Interviewer: How does a binder cover a surface where exposed aromatic rings sit among lysines and polar groups, burying the first without stranding the rest? That is the problem on this target, a ParE-like toxin domain-containing protein from Cyanobacteriota.

The target sequence is: MKSFATADFWKAYAELSPEIKEQAQKAYQLWQENSLHPSLHFKKVGKNLWSARISGGYRALALKSGDDYYWIWIGNHDEYESFLN

The starting 94-residue minibinder is: MKKLERLFKELAKNAKGEAADLAEKLIKHFDIVVANPDDIAIQQEHILKMIQLVIRYMIKFPNDPQKGLLDKIYEEILSKLTELYKDDFQFSFQ

This is the structural model for those sequences.
Amino acid sequence: MKSFATADFWKAYAELSPEIKEQAQKAYQLWQENSLHPSLHFKKVGKNLWSARISGGYRALALKSGDDYYWIWIGNHDEYESFLN
Amino acid sequence: MKKLERLFKELAKNAKGEAADLAEKLIKHFDIVVANPDDIAIQQEHILKMIQLVIRYMIKFPNDPQKGLLDKIYEEILSKLTELYKDDFQFSFQ
Repeated sequence: MKSFATADFWKAYAELSPEIKEQAQKAYQLWQENSLHPSLHFKKVGKNLWSARISGGYRALALKSGDDYYWIWIGNHDEYESFLN
Repeated sequence: MKKLERLFKELAKNAKGEAADLAEKLIKHFDIVVANPDDIAIQQEHILKMIQLVIRYMIKFPNDPQKGLLDKIYEEILSKLTELYKDDFQFSFQ
């Protein structure tokens, strides 16, 4: 299993506050240890599209291909809702 | 890329309304990818835009009559994405 971050993910990540960046790092570390951890709410939200909770107001999206994940986006909940709707 | 081109043309041929708009946008991104065979970053960018377009469409129209074709298109785009990232480093924070 490999996990990749796309240029779009890094662009969105760079705009986050230091607090949210730290939360994203902790969530990613937790996800690597146990993607089923309850605080992550890691779930399928579309075909091969998965969502993880970074914090109460922030989410990240990954594409699953085989056993590999491609993190394509991170941002606040309003932007997340706009992406999915 | 020949298979993906064929699938996009098949979608455009039979599509109306929102699906026709999707096909048009997919073809525009496809042309950019094909025009830049030596620029992996540009290919990665536009393949991701294609994926996002298809994901949004399939979420909005889960019962589209062309679901089978859309599934094939999605799988081919995703396969190209994985190929474009095969030499990239695994993700880690600095």

Designer: The binder meets that surface with its third and fourth helices and its C-terminal loop. All structures and binding outcomes here are computed rather than measured. Each variant is compared with the working design, the best one so far.

Interviewer: Does Y74N improve binding, or is it a liability?

Designer: It greatly improves predicted binding and is carried forward. On helix 4, Tyr74 lies against the target's Lys47 and Asn48, hydrogen-bonding to the Lys47 backbone. Asn74 bonds to Asn48 instead. Among other shifts, binder Asp71 gains a salt bridge with Lys47, so the smaller side chain may let the helix settle better.

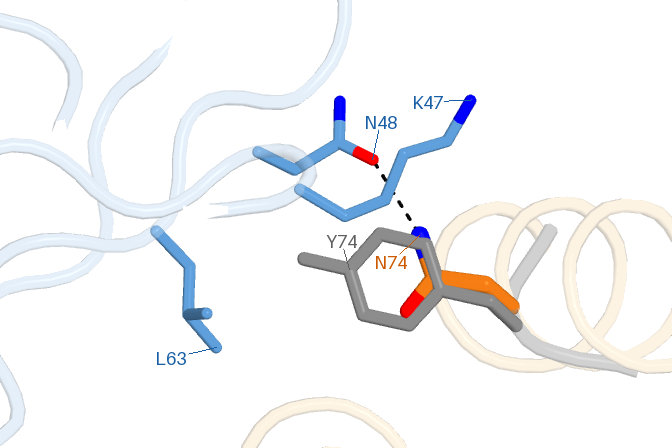
Y74N beside target Lys47, Asn48 and Leu63, with the old side chain gray, the new one orange and target residues blue. Here and below, any dashes link polar atoms that lie close in one sampled model; the text counts only contacts that most of the models share.

Interviewer: Could L78K+F89Y cost the binder some grip?

Designer: Yes, the predicted grip loosens sharply, leaving no reliable pose. In the working design, Leu78 on helix 4 rests against target Asn48 and Ser65, while loop residue Phe89 grazes target Phe4. Burying a charge at 78 may be costly, but neither mutation is isolated.

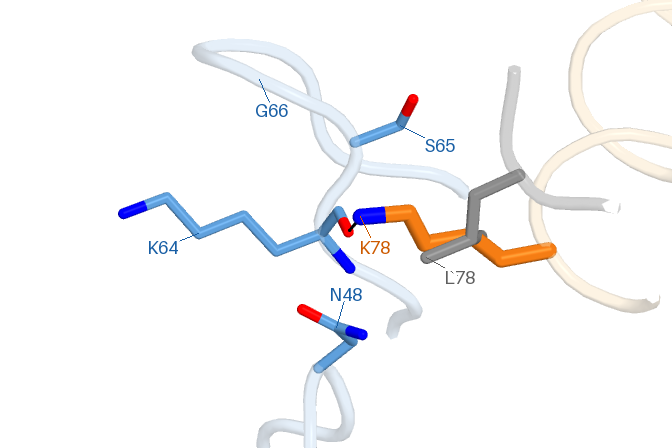
L78K near target Asn48, Lys64, Ser65 and Gly66.

Interviewer: How does D88N+F91W affect the thermodynamic favourability of binding?

Designer: It is predicted to fall steeply. In the binder's loop, Asp88 touches target Phe4, and Phe91 nestles among target Phe4, Phe9, Trp10, Tyr28 and Trp71. Tryptophan may be too bulky for that pocket, though the variant has no dependable pose to show it.

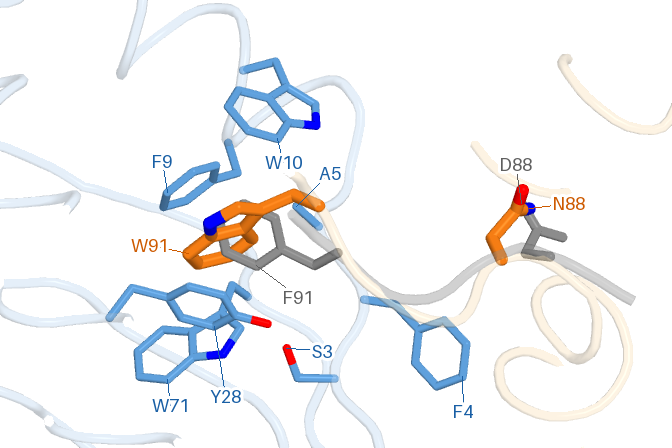
D88N+F91W with target Phe4, Phe9, Trp10, Tyr28 and Trp71.

Interviewer: Is L78T+F93S expected to keep, gain or lose binding?

Designer: It is expected to lose a great deal, and its placement is uncertain. The binder's Phe93 normally covers target Trp10, Tyr13, Ala24, Gln25 and Tyr28. Both mutations replace hydrophobic side chains with small polar ones, probably giving up buried surface.

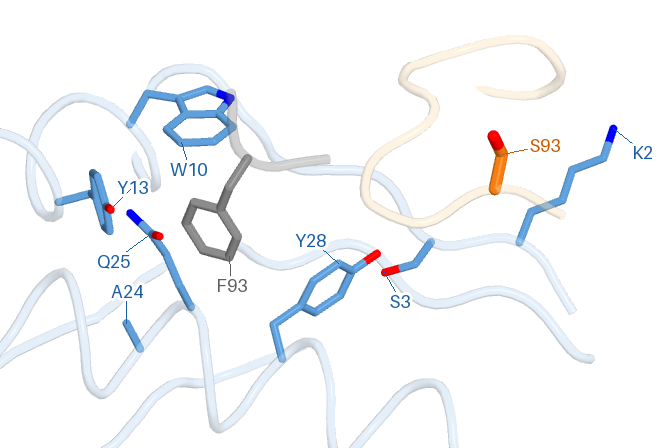
F93S, laid onto the earlier design's pose, near target Trp10, Tyr13, Ala24, Gln25 and Tyr28.

Interviewer: Is E75D+T82P an improvement or a liability?

Designer: A predicted improvement, and both helix 4 mutations stay. Glu75 has no lasting target contact, whereas Asp75 forms a salt bridge with target Lys47. Pro82 gives up threonine's hydrogen bond to target Ser65 and only brushes Ser65 and Tyr70. The new charge pair may outweigh that loss.

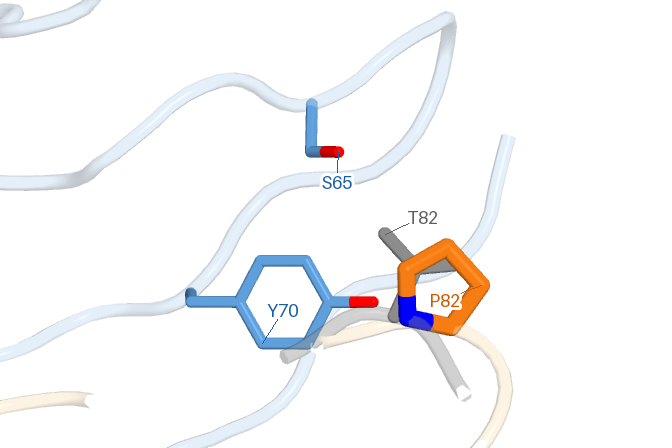
T82P beside target Ser65 and Tyr70.

Interviewer: Could L81K loosen the grip?

Designer: Yes, the modelled grip is far weaker, and no trustworthy pose emerges. Leu81 on helix 4 sits against target Tyr70. Leucine can shield that ring cheaply, while lysine's charged tip presumably resists leaving water.

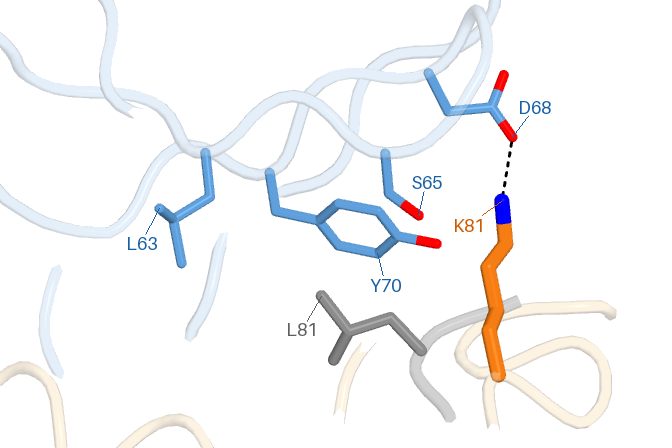
L81K near target Leu63, Ser65, Asp68 and Tyr70.

Interviewer: What does Y85F do to the favourability of binding?

Designer: It goes down in the prediction. At this helix 4 position, either ring contacts target Phe4 and Tyr70. Elsewhere, binder Gln90 loses target Lys2 and binder Phe93 gains target Phe9. The hydroxyl appears useful, but the contacts don't say why.

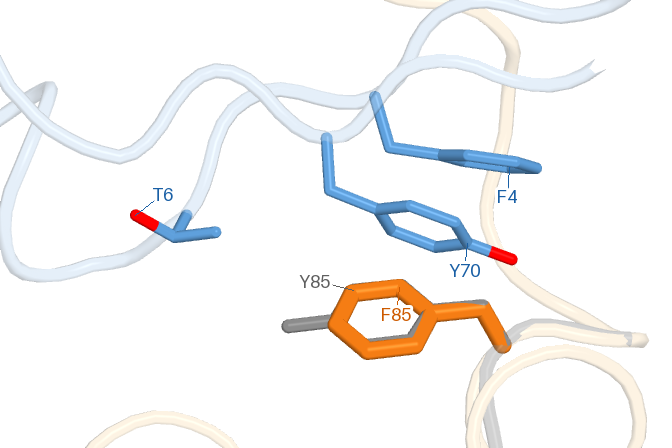
Y85F beside target Phe4, Thr6 and Tyr70.

Interviewer: Should N74A+F89P keep, gain or lose binding?

Designer: It is predicted to gain, and becomes the working design. Ala74 still touches target Lys47 but cannot make asparagine's hydrogen bond to Asn48. Binder Ile55 now reaches Lys47 too. Pro89, like the phenylalanine before it, only skims target Phe4. A smaller residue at 74 may ease packing, or proline may stiffen the loop; the credit cannot be divided.

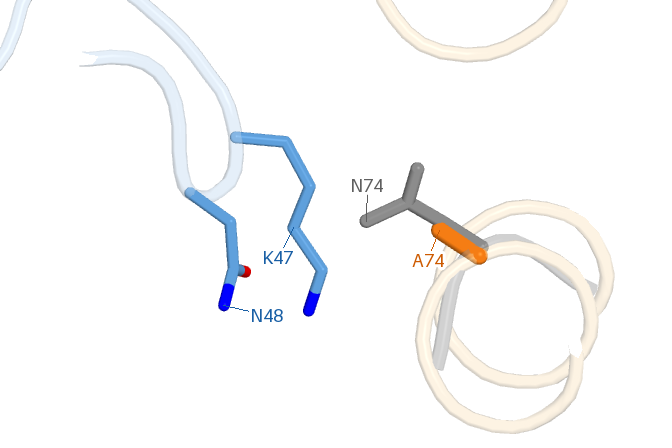
N74A beside target Lys47 and Asn48.

Interviewer: On this background, does L81K help or hurt?

Designer: It is again a large predicted liability, with no reliable pose. The same result in two backgrounds suggests that Leu81's hydrophobic contact with target Tyr70 matters.

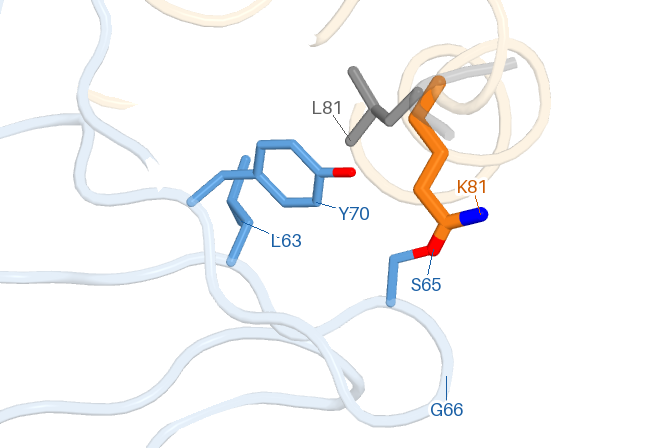
L81K near target Leu63, Ser65, Gly66 and Tyr70.

Interviewer: Could R56L+Q90S cost some grip?

Designer: Yes, the predicted grip loosens. Arg56 on helix 3 lies along target Phe83 and hydrogen-bonds to the backbone of Ser82 and Phe83. Leucine cannot make those bonds and touches target Leu84 instead. Ser90 scarcely reaches target Lys2, which Gln90 contacts, and binder Ile51, Ile55 and Ile59 also lose contacts. Any of these losses could contribute.

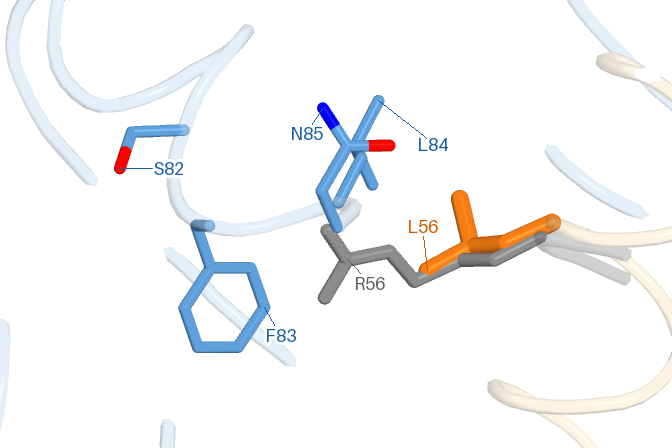
R56L near target Ser82, Phe83, Leu84 and Asn85.

Interviewer: How does favourability respond to F91L+S92I?

Designer: As computed, it is essentially unaffected, so the working design stands. Leu91 retains the backbone hydrogen bonds to target Ser3 and Tyr28 and most of the pocket, though not Phe9. Position 92 barely meets target Trp10 either way. A hydrophobic side chain that fits seems sufficient at 91, even without a ring.

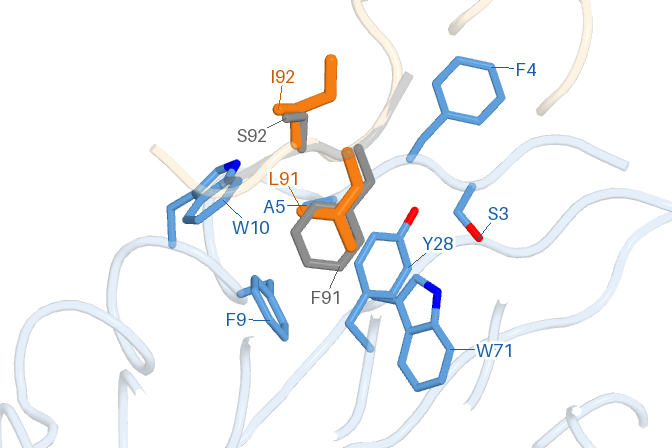
F91L+S92I with target Ser3, Phe4, Phe9, Trp10, Tyr28 and Trp71.

Interviewer: Is Y85W+P89Y likely to keep, gain or lose binding?

Designer: It is expected to lose binding. Trp85 adds a contact with target Thr6, and Tyr89 makes a backbone hydrogen bond with target Ala5. However, binder Arg56 loses its bond to target Ser82, while binder Asp88 and Gln90 leave target Phe4 and Lys2. Accommodating larger rings may disturb more than it adds.

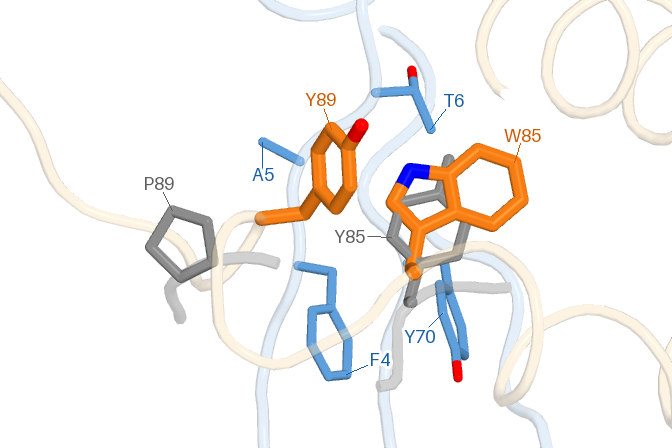
Y85W+P89Y beside target Phe4, Ala5, Thr6 and Tyr70.

Interviewer: Does M58V+F93I improve binding, or is it a liability?

Designer: It's a predicted liability. On helix 3, Met58 reaches target Lys47, but the shorter valine makes no steady contact. Ile93 keeps target Tyr13 and Gln25 while losing Trp10, Ala24 and Tyr28. Reduced reach at either position could explain it.

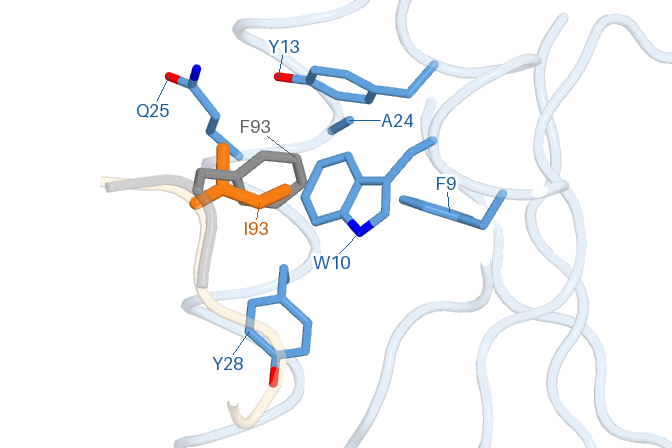
F93I near target Trp10, Tyr13, Ala24, Gln25 and Tyr28.

Interviewer: Could D88E weaken the binder's hold?

Designer: No, the modelled hold stays about as before, and Asp88 remains. Both acids lean on target Phe4, so the extra methylene apparently matters little.

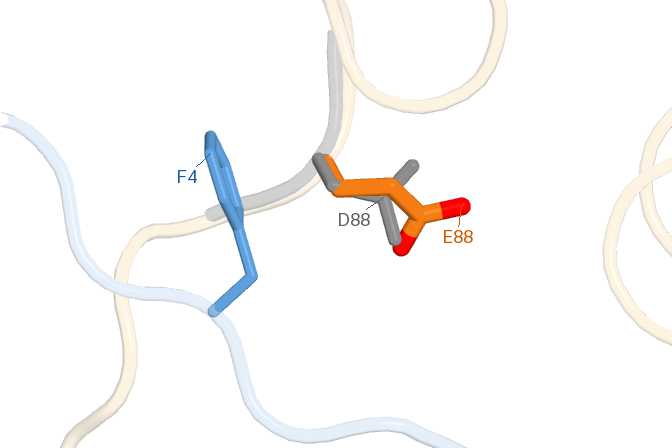
D88E beside target Phe4.

Interviewer: How is favourability affected by Q52I+L70I?

Designer: The prediction hardly moves, and neither mutation is kept. On helix 3, Ile52 touches target Ile72 and Phe83 just as glutamine does, suggesting that the amide is dispensable. Binder position 70 has no stable target contact with either side chain.

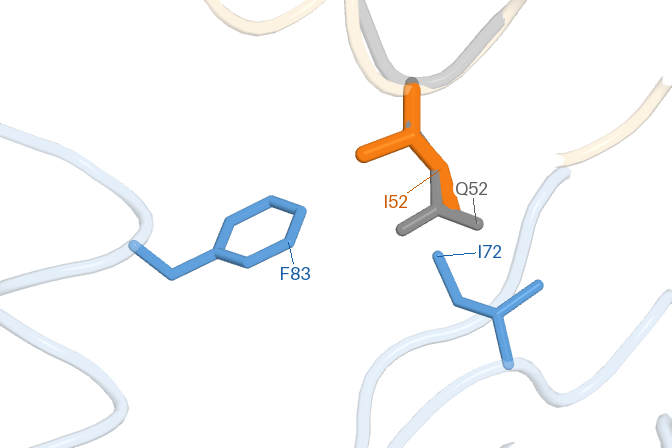
Q52I beside target Ile72 and Phe83.

Interviewer: Would R56Y keep, gain or lose binding?

Designer: It is expected to keep it, so Arg56 stays. Tyrosine forfeits the hydrogen bonds to the target backbone but still lies against target Phe83. Since the leucine variant loses that packing, covering Phe83 may matter more than the bonds.

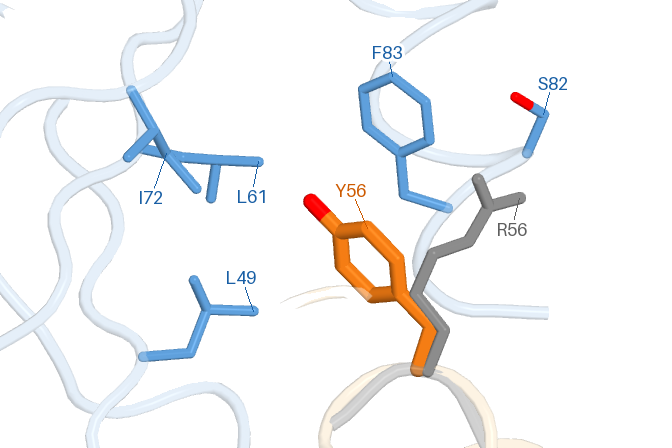
R56Y near target Leu49, Leu61, Ile72, Ser82 and Phe83.

Interviewer: Is D71E+L78R an improvement or a liability?

Designer: A severe predicted liability. Glu71 loses aspartate's salt bridge to target Lys47, and binder Ala74 also parts from that lysine. Arg78 contacts target Asn48 and Ser65, but the hydrogen bond from Leu78's backbone to Ser65 is gone. The broken charge pair, the new charge or both could be responsible.

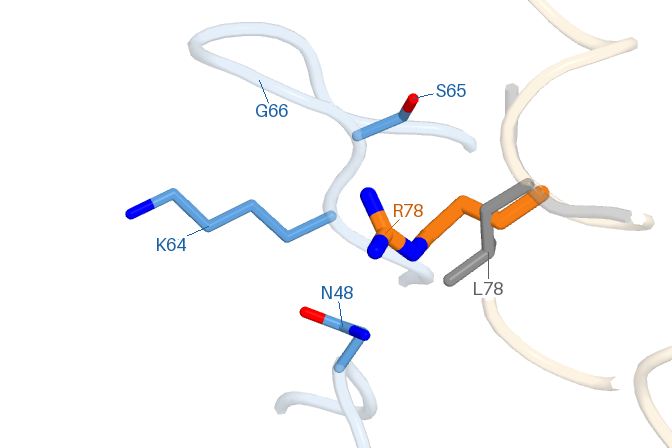
L78R near target Asn48, Lys64, Ser65 and Gly66.

Interviewer: Could Q90V cost any grip?

Designer: No, the computed grip is much the same, and Gln90 is retained. Valine trades glutamine's packing against target Lys2 for glancing contact with Lys2, Ser3 and Phe4, so this loop side chain seems to contribute little.

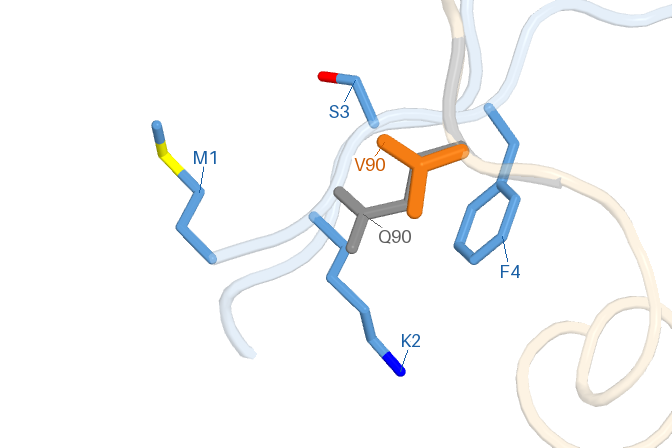
Q90V beside target Met1, Lys2, Ser3 and Phe4.

Interviewer: What happens to favourability with Y85A+D88L?

Designer: It is predicted to drop sharply. Ala85 still touches target Tyr70 but no longer spans across to Phe4, and binder Leu78 loses its backbone bond to target Ser65. Leu88 keeps the Phe4 contact. The missing ring is the likelier cause, although this pair cannot prove it.

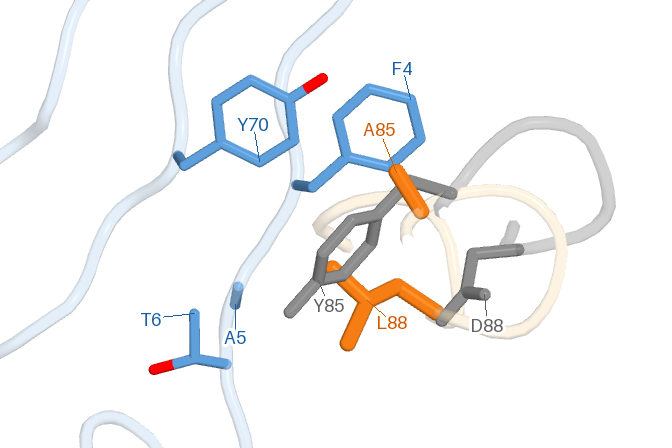
Y85A+D88L near target Phe4, Ala5, Thr6 and Tyr70.

Interviewer: Which design comes out best overall?

Designer: The one carrying Y74A+E75D+T82P+F89P relative to the start. It is predicted to bind far better, and its interface is modelled with confidence.

Its sequence is: MKKLERLFKELAKNAKGEAADLAEKLIKHFDIVVANPDDIAIQQEHILKMIQLVIRYMIKFPNDPQKGLLDKIADEILSKLPELYKDDPQFSFQ

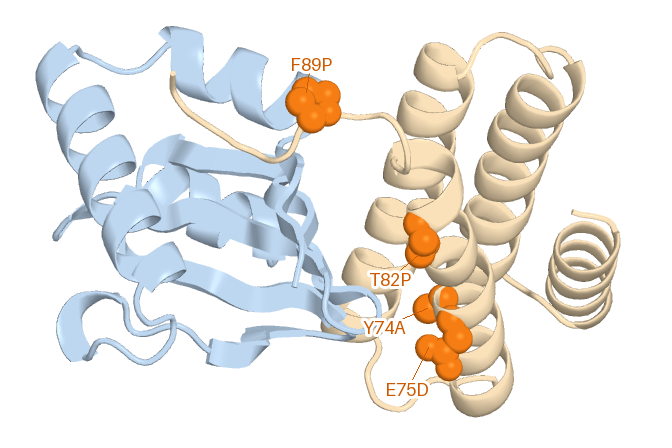
The whole final complex, with the target pale blue, the binder pale orange and side chains that differ from the start as orange spheres.

Interviewer: What does this target want from a binder?

Designer: The predictions favour hydrophobic cover for its aromatic surface. On the binder, that means leucine at 81, tyrosine at 85, phenylalanine or leucine at 91, and phenylalanine at 93. Around target Lys47, they favour a small residue at binder position 74, flanked by Asp71 and Asp75 for salt bridges, with Met58 reaching in. Binder Leu78 suits the stretch by target Asn48 and Ser65, and arginine or tyrosine at binder position 56 covers target Phe83. Binder positions 52 and 90 appear more tolerant, and 88 accepts either acid.

They disfavour tyrosine at 74, lysine at 81 and even the loss of Tyr85's hydroxyl. From paired mutations, and so less certainly, they also argue against a positive charge at 78, tryptophan at 91 and smaller side chains at 93.